# Reading mutations in a minibinder against NrdI

The starting design is a 94-residue minibinder that lays a beta sheet across helices and loops of its target, NrdI, the class Ib ribonucleoside-diphosphate reductase assembly flavoprotein from the Terrabacteria group.

Target sequence: MKIIYASRTGNVEAFVDKLGLKDVMKIENGSETADADFVLITYTDGYGEVPPEVEDFLASNYDKLRAVAASGDKSYGEAYCLAADVIADTYGVPILAKFEFDGTEEDVSGFLEALEQLK

Starting binder: GITFKKEEKRGPIKLSYEYKKGDKTAIGKPLKLKSGKVYAQVAVESPEAASFAVLAFDALEEAKKYVEDFMEVAIKEIEENPDFDVEDFNFNFN

Modelled complex:
């Protein structure tokens, strides 16, 4: 399963590095193409919007999207990982994880287990 | 002036209100997910900083009302006090 991610401040990139997976791709501007089915990992902020580059990428690649996860900050209250809920709702995919910042070891293990169950 | 945009294409209903004058921007977006969850996303921005809030509601009309009230308050602040610090904006106005 391919991992495709967006990272603004390095948190998502650090989480992805901890997964130890080889088939990963970073979204830089949203014009990229998915060559296989993928799980998306996105950053979020206190505004709760889907990042613009993620929105653009998914508009052209949603047919290969299998699931979504997001990094956030629980101090954002209602905005915490809201972008994951929007993406899951928009494309009819499950949310595998919501984690804070670059994730704990438990977050990494939980994501890898959820990824295996995705089939 | 205020601009209004409605987007329904491949996802939740998205409405967008925006007012810009000088170096200040006010943005408000009522949001309804297909699951039925409803939010208002609001922000006041300057070149140096932004202040924002996300609030949950029971119905889209309530979120729209909040956003309309937010826009009225934010527009008044931008027009009457153009140098105000966006980080001081109070999203809990009655």
């Amino acid at each position: 399963m391919k991992i495709i991610y967006a990272s603004r401040t390095g948190n998502v990139e650090a989480f992805v590095d901890k997964l130890g997976l080889k088939d990963v791709m970073k979204i830089e501007n949203g014009s990229e193409t998915a060559d296989a089915d993928f799980v998306l990992i996105t950053y979020t902020d206190g505004y709760g919007e889907v990042p613009p580059e993620v929105e653009d990428f998914l508009a052209s690649n949603y047919d290969k999207l299998r699931a979504v996860a997001a990094s956030g900050d629980k101090s954002y209250g209602e905005a915490y990982c809201l972008a994951a809920d929007v993406i899951a709702d928009t494309y009819g995919v499950p949310i595998l994880a919501k984690f804070e910042f670059d994730g704990t070891e438990e977050d990494v293990s939980g994501f890898l287990e959820a990824l295996e169950q995705l089939k | 002036g205020i601009t209004f945009k409605k987007e329904e294409k491949r996802g939740p209903i998205k409405l967008s209100y925006e007012y810009k004058k000088g170096d200040k921007t006010a943005i408000g977006k009522p949001l309804k997910l297909k699951s039925g969850k409803v939010y208002a996303q609001v922000a006041v921005e300057s070149p140096e900083a932004a202040s924002f809030a996300v609030l949950a509601f029971d119905a889209l009309e309530e979120a729209k009302k909040y956003v309309e009230d937010f826009m009225e308050v934010a527009i008044k602040e931008i027009e009457e006090n153009p140098d105000f610090d966006v980080e001081d904006f109070n999203f809990n106005f009655n």

The binder's Gln41, Ala43, Phe52 and Val54 gather around target Tyr47, a loop residue. Binder Pro12 and Leu33 meet target Val86 on a helix, while binder Tyr39 and Ala56 reach target Glu78. The binder loop holding Lys34 and Ser35 hydrogen-bonds through its backbone to target Asp89, and binder Lys14 and Lys29 form salt bridges with target Glu55 and Glu49, respectively.

Every structure and outcome here is computed, with nothing measured in a lab. Each candidate adds mutations to the incumbent, the best binder so far, and is compared with it.

## Lys29 to Ile, Leu33 to Thr

Is binding worse or better with Lys29 to Ile and Leu33 to Thr?

Prediction: Far worse. The candidate cannot be placed reliably on the target. Isoleucine cannot replace the salt bridge to target Glu49, and threonine offers target Val86 less nonpolar surface than leucine. Either loss could be responsible. The starting design remains the incumbent.

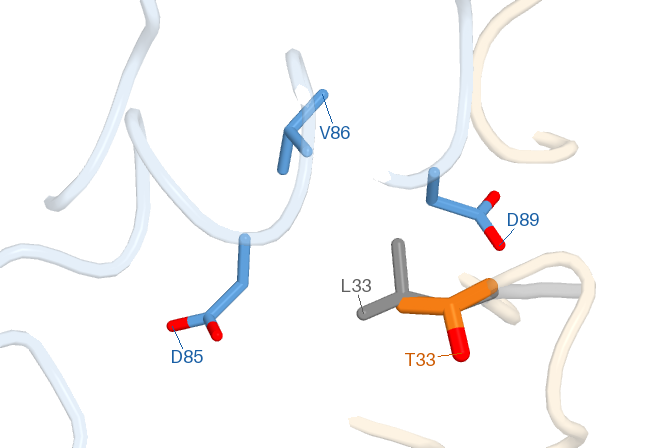
Leu33 to Thr, overlaid on the earlier pose, with the old side chain gray, the new one orange, and target Asp85, Val86 and Asp89 blue. Here and below, any dashes link polar atoms that lie close in one sampled model; only those that persist from model to model count as bonds in the text.

## Leu33 to Arg, Phe52 to Val, Val54 to Lys

Give a verdict on these mutations: tighter, looser, or the same binding?

Prediction: Much looser. No dependable complex emerges. Charges replace nonpolar side chains facing target Val86, Tyr47 and Ala79, and the binder loses a ring beside target Tyr47. Burying charges while removing packing surface is probably costly.

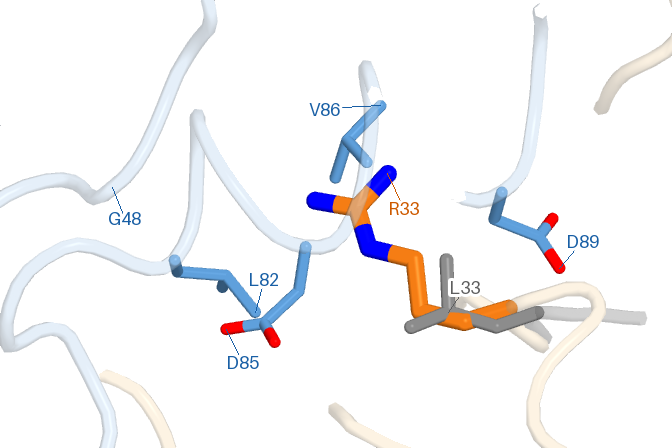
Leu33 to Arg, overlaid on the earlier pose near target Leu82, Val86 and Asp89.

## Pro12 to His, Ile27 to Val

How would Pro12 to His and Ile27 to Val change engagement with the target?

Prediction: They leave it about unchanged. His12 gives up proline's contact with target Val86 but meets target Asp89 and hydrogen-bonds to target Thr90, perhaps an even trade. Position 27 only grazes target Tyr47 either way. Neither mutation is kept.

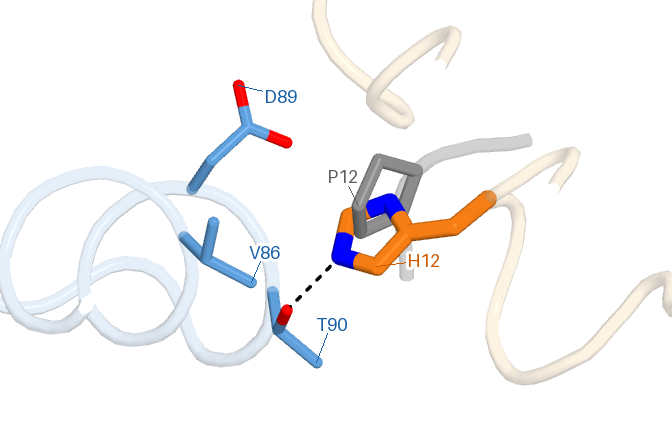
Pro12 to His beside target Val86, Asp89 and Thr90.

## Gln41 to Phe, Ala43 to Ile

After Gln41 to Phe and Ala43 to Ile, how well does this binder bind?

Prediction: Probably far less well than before. Its placement becomes uncertain. Phenylalanine cannot make glutamine's hydrogen bonds to the backbone of target Tyr47 and Gly48, and both mutations add bulk on one face of a strand, which may crowd that target loop.

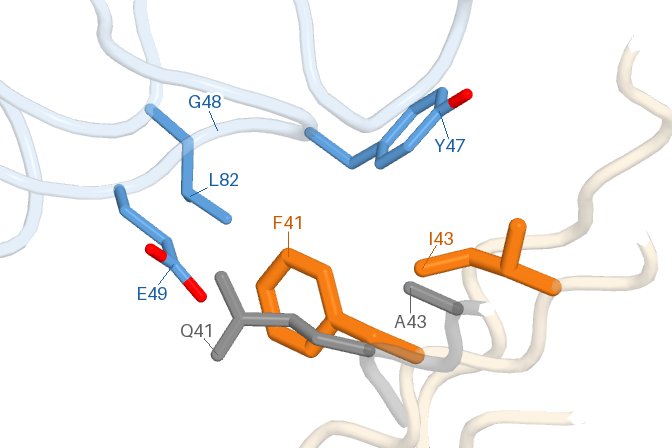
Gln41 to Phe and Ala43 to Ile near target Tyr47, Gly48 and Glu49.

## Lys34 to Leu, Tyr39 to Phe, Phe52 to Pro

Up, down, or flat: binding after these mutations?

Prediction: Down. There is no trustworthy pose to inspect. Proline removes the ring lying against target Gly46 and Tyr47 and generally disrupts strands. The binder also loses a positive charge near target Asp89 and a hydroxyl near target Glu78, so the cause stays open.

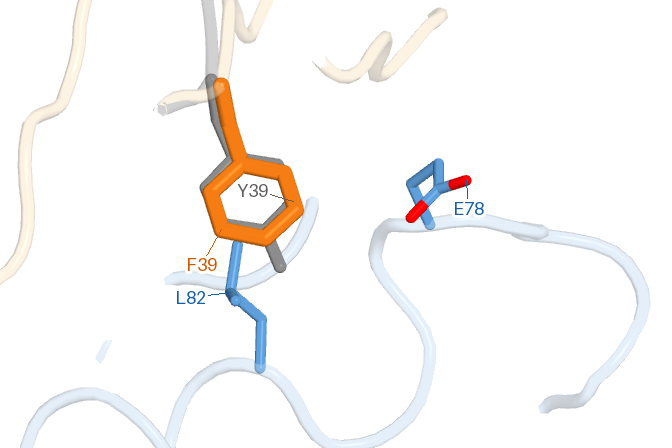
Tyr39 to Phe beside target Glu78 and Leu82.

## Lys34 to Pro, Val42 to Ile, Val67 to Leu

Is binding worse or better with this combination?

Prediction: Worse. The bound arrangement is unresolved. Proline lacks a backbone NH, so it may break the loop's hydrogen bond to target Asp89. In the incumbent, Val42 only brushes target Tyr47 and helical Val67 makes no lasting target contact, though mutating either could disturb the fold.

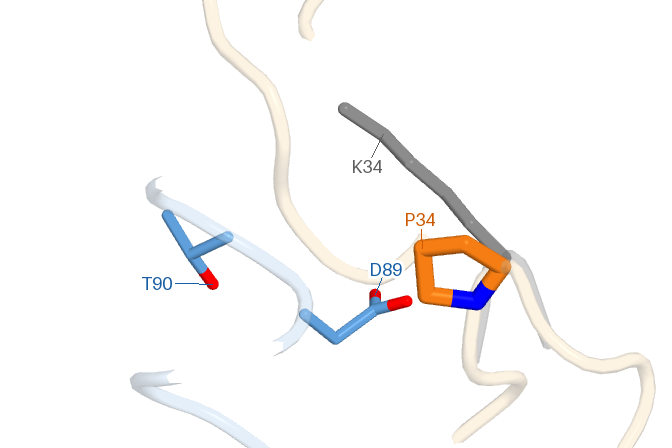
Lys34 to Pro, overlaid on the earlier pose near target Asp89 and Thr90.

## Arg10 to Trp, Tyr39 to Phe, Ala43 to Leu

Give a verdict on this set: tighter, looser, or the same?

Prediction: Looser. The candidate finds no convincing position. Tryptophan replaces a flexible loop arginine resting on target Tyr62, Tyr39 again loses its hydroxyl, and leucine adds bulk against target Tyr47. Crowding at binder position 43 would fit the earlier isoleucine result, but neither candidate isolates it.

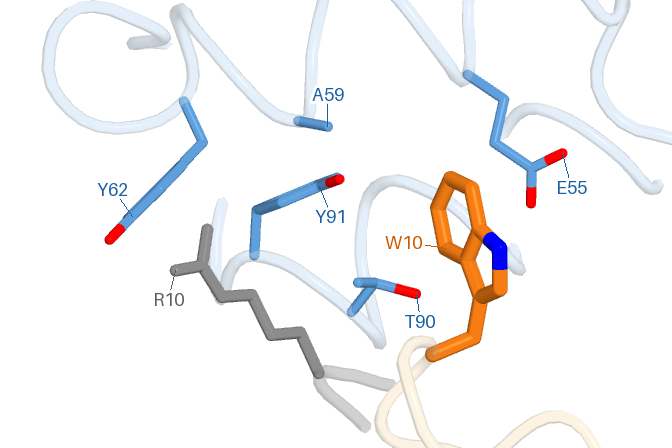
Arg10 to Trp, overlaid on the earlier pose near target Tyr62, Thr90 and Tyr91.

## Pro12 to Lys, Leu33 to Lys

How would Pro12 to Lys and Leu33 to Lys change engagement?

Prediction: They weaken it greatly. No reliable docking remains. Both original side chains touch target Val86, and lysines probably make poor partners for that nonpolar spot, even with acidic target residues nearby.

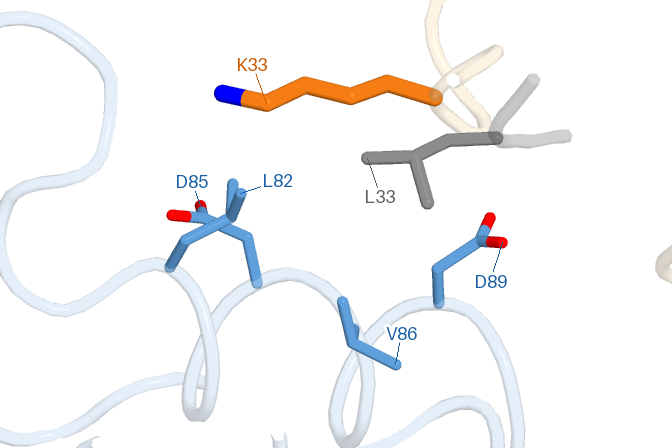
Leu33 to Lys near target Asp85, Val86 and Asp89.

## Arg10 to Gly, Ser35 to Lys

After Arg10 to Gly and Ser35 to Lys, how well does this binder bind?

Prediction: Probably about as well as before. Gly10 loses the contact with target Tyr62, and Lys35 merely skims target Asp89, where serine makes a backbone hydrogen bond. These loop contacts seem dispensable in this design. The starting design is still the incumbent.

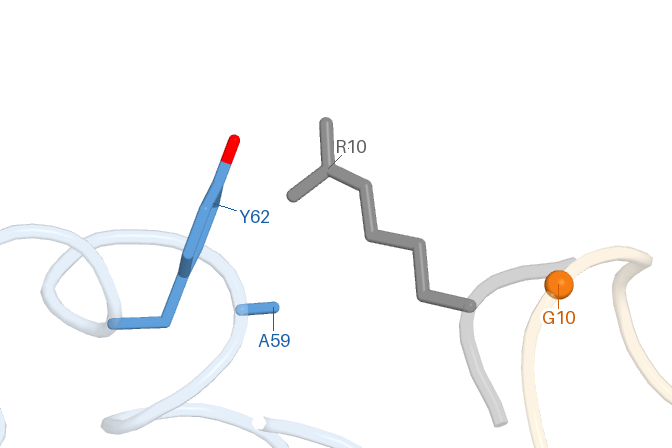
Arg10 to Gly near target Ala59 and Tyr62.

## Lys21 to Phe, Ser35 to Asn, Gln41 to Ala

Up, down, or flat: binding after this combination?

Prediction: Up, by a large margin. Ala41 gives up the hydrogen bonds to the backbone of target Tyr47 and Gly48 and makes only light contact. Asn35 retains the backbone bond to target Asp89, and position 21 has no consistent target contact before or after.

Elsewhere, target Tyr47 gains a hydrogen bond from binder Glu45 and loses contact with binder Val54, while binder Arg10 now reaches target Thr90 and Tyr91. A smaller residue at position 41 may let the sheet settle better, although no mutation can be credited alone. All three carry forward in the new incumbent.

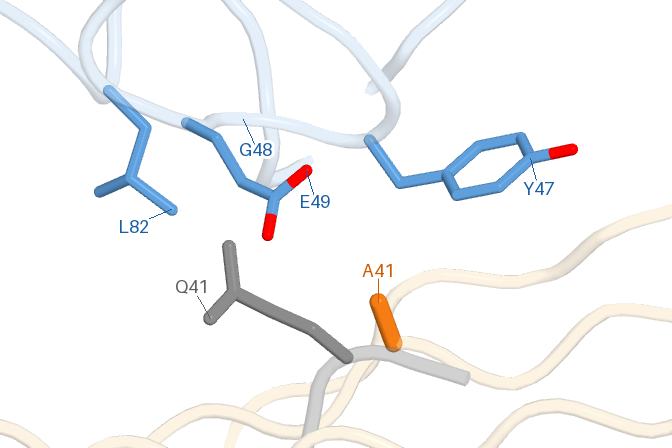
Gln41 to Ala near target Tyr47, Gly48 and Glu49.

## Arg10 to Met, Lys34 to His, Ala56 to Tyr

Is binding worse or better with these mutations?

Prediction: Far worse. The pose is too uncertain to read. The binder loses an arginine lying against target Tyr62, Thr90 and Tyr91 and a lysine beside target Asp89. Tyrosine may also be too large for the strand position facing target Glu78.

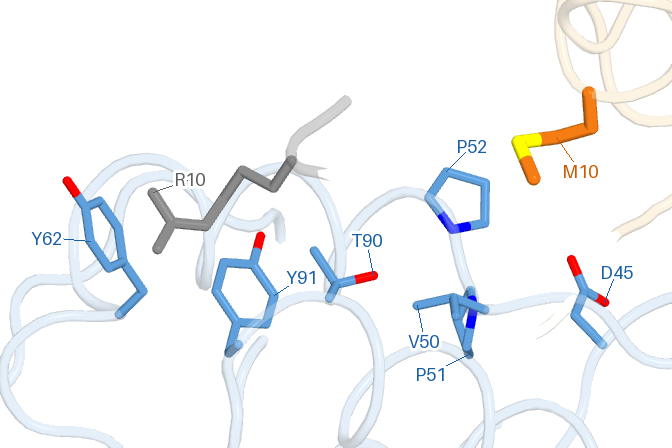
Arg10 to Met, overlaid on the earlier pose near target Tyr62, Thr90 and Tyr91.

## Pro12 to Leu, Ala56 to Ile

Give a verdict on Pro12 to Leu and Ala56 to Ile: tighter, looser, or the same?

Prediction: Much tighter. Leu12 rests against target Val86, whereas the incumbent's proline meets target Thr90, and Ile56 keeps the contact with target Glu78. Binder Asn35 gains a hydrogen bond to target Asp89 as binder Lys34 loses some contact there, and binder Leu31 leaves target Leu82.

Both new residues are nonpolar and suit strands, so better packing or a steadier sheet could explain the gain. This candidate becomes the incumbent.

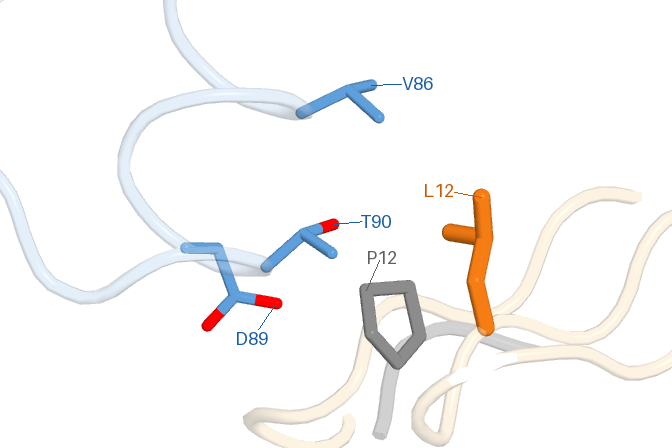
Pro12 to Leu beside target Val86, Asp89 and Thr90.

## Phe52 to Leu, Val54 to Leu

How would Phe52 to Leu and Val54 to Leu change engagement?

Prediction: They weaken it sharply. Leu52 still touches target Tyr47 and Tyr76, while Leu54 keeps target Ala79 and trades target Glu78 for Leu82. Binder Leu12 loses target Val86, though other contacts appear. The contacts alone hardly explain so large a drop; perhaps a flat ring fits the two tyrosines better.

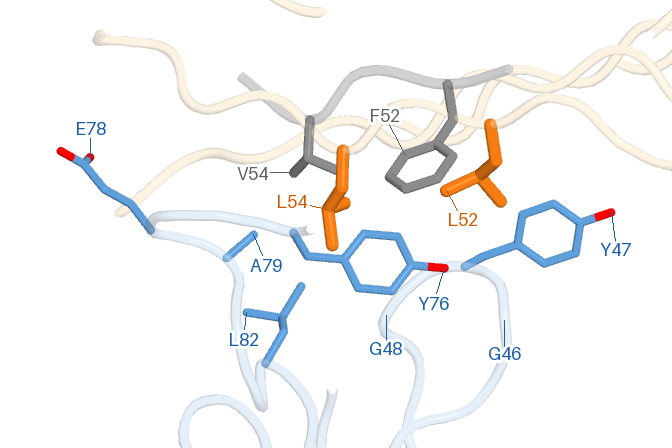
Phe52 to Leu and Val54 to Leu near target Tyr47, Tyr76, Ala79 and Leu82.

## Arg10 to Ala, Lys14 to Arg, Lys34 to Arg

After these mutations, how well does this binder bind?

Prediction: Probably far less well than before. Arg14 preserves the salt bridge to target Glu55, but Ala10 loses target Tyr62, Thr90 and Tyr91 and just brushes target Ala59. Arg34 touches target Thr90 and drops the backbone bond to target Asp89. Binder Leu12 and Ala41 also lose their packing, suggesting a wider shift.

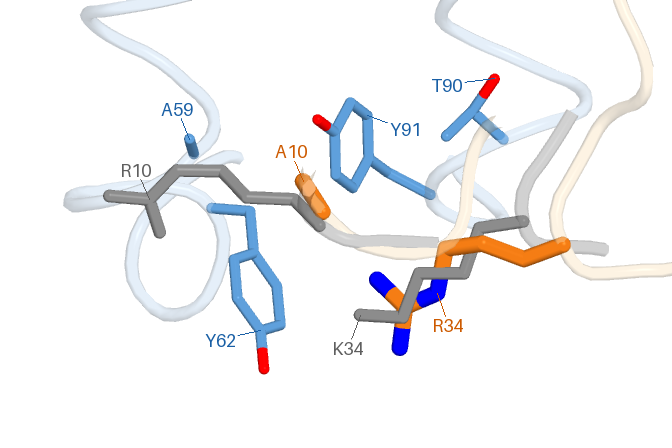
Arg10 to Ala and Lys34 to Arg near target Tyr62, Thr90 and Tyr91, with the old binder overlaid on the new pose.

## Ala43 to Gly, Ala50 to Gly, Phe52 to Trp

Up, down, or flat: binding after this set?

Prediction: Down, steeply. No credible complex is modelled. The glycines remove methyl groups near target Tyr47 and may loosen their strands, while tryptophan could overfill the space beside target Tyr47 and Tyr76.

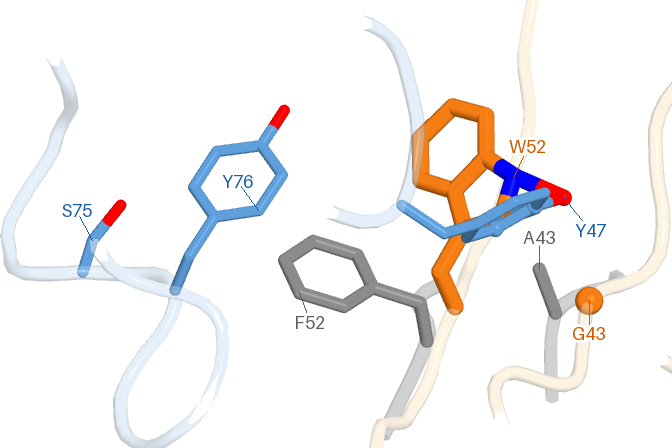
Phe52 to Trp and Ala43 to Gly near target Tyr47, Ser75 and Tyr76.

## Leu33 to Phe, Asn35 to Leu, Ala50 to Thr

Is binding worse or better with these mutations?

Prediction: Far worse. The binder's position is left in doubt. Leu35 cannot make asparagine's side-chain hydrogen bond to target Asp89, and Phe33 may be too bulky against target Val86. Thr50 replaces a residue that scarcely reaches target Tyr47.

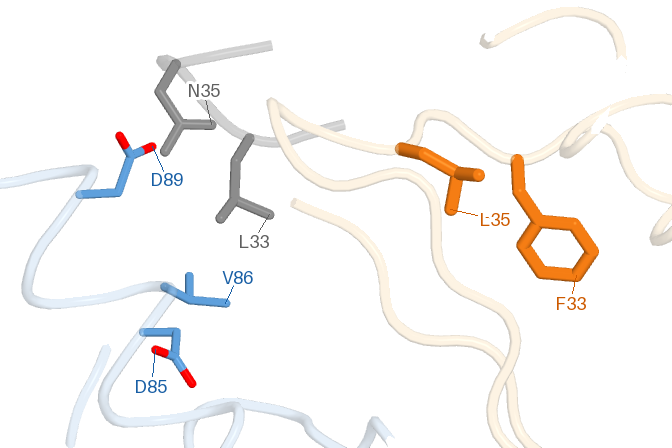
Leu33 to Phe and Asn35 to Leu, overlaid on the earlier pose near target Val86 and Asp89.

## Asn35 to Met, Tyr39 to Arg

Give a verdict on Asn35 to Met and Tyr39 to Arg: tighter, looser, or the same?

Prediction: Much looser. The candidate has no well-defined seat on the target. Methionine removes the amide that bonds to target Asp89, and arginine puts a charge where a ring covers nonpolar target Leu82. Both plausibly contribute.

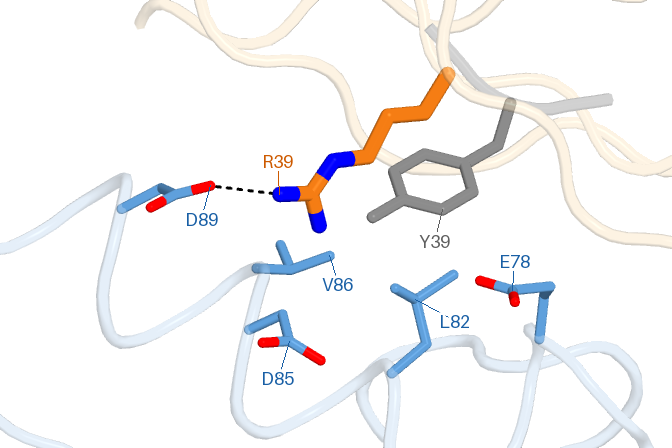
Tyr39 to Arg near target Glu78, Leu82 and Asp85.

## Asn35 to Ser, Ala41 to Phe

How would Asn35 to Ser and Ala41 to Phe change engagement?

Prediction: They weaken it greatly. Ser35 still hydrogen-bonds to target Asp89, though with less packing. Phe41 contacts target Tyr47, but binder Ala43 no longer does. The ring may hold the sheet away from the target loop, consistent with the earlier Phe41 candidate.

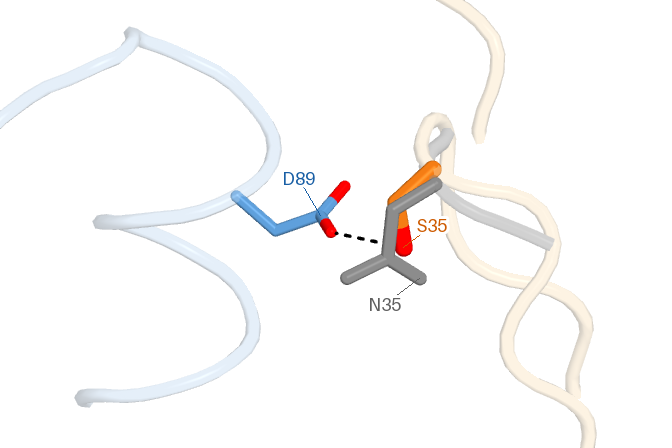
Asn35 to Ser beside target Asp89.

## Arg10 to Glu, Val54 to Tyr

After Arg10 to Glu and Val54 to Tyr, how well does this binder bind?

Prediction: Probably much less well than before. Glu10 loses arginine's contacts with target Tyr62, Thr90 and Tyr91. Tyr54 keeps target Ala79 but exchanges target Glu78 for Tyr47 and Tyr76. The new ring apparently fails to compensate, or itself fits poorly. The incumbent stands.

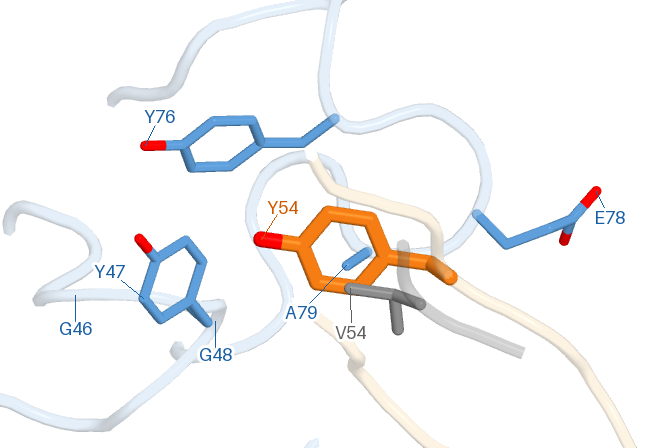
Val54 to Tyr near target Tyr47, Tyr76, Glu78 and Ala79.

## What NrdI wants from a binder

The best design carries Pro12 to Leu, Lys21 to Phe, Ser35 to Asn, Gln41 to Ala and Ala56 to Ile. Its interface is modelled with confidence, and it is predicted to bind far better than the start.

Final binder: GITFKKEEKRGLIKLSYEYKFGDKTAIGKPLKLKNGKVYAAVAVESPEAASFAVLIFDALEEAKKYVEDFMEVAIKEIEENPDFDVEDFNFNFN

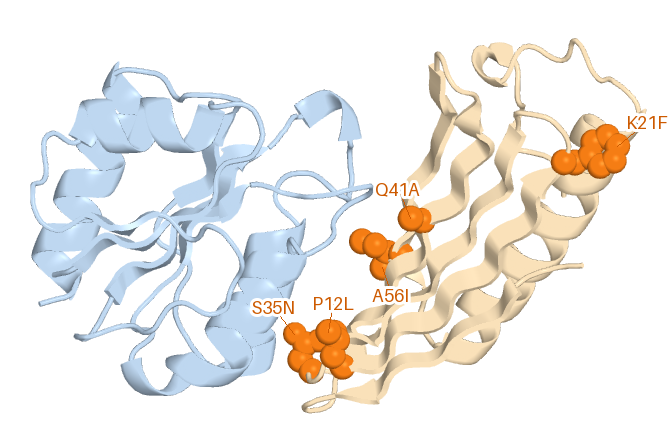
The final complex, with the target pale blue, the binder pale orange, and side chains that differ from the start as orange spheres.

Around target Tyr47, the predictions favor small alanines at binder positions 41 and 43, a phenylalanine at 52 that also meets target Tyr76, and a hydrogen bond from binder Glu45. They favor leucines at binder positions 12 and 33 over target Val86, binder Tyr39 against target Leu82, and the branched, nonpolar Val54 and Ile56 of the binder beside target Glu78.

Polar contacts complete the predicted interface. Target Asp89 takes hydrogen bonds from the binder's backbone at 34 and 35 and from its Asn35 side chain. Binder Lys14 and Lys29 pair with target Glu55 and Glu49. Binder Arg10, seemingly dispensable at first, looks worth keeping once it spans target Tyr62, Thr90 and Tyr91.

The predictions disfavor charged residues facing target Val86 or Leu82, bulk at binder positions 41 and 43, and replacements for binder Leu33, Lys34, Phe52 or Val54, even conservative ones. Because every candidate combines mutations, each single-position preference remains an inference.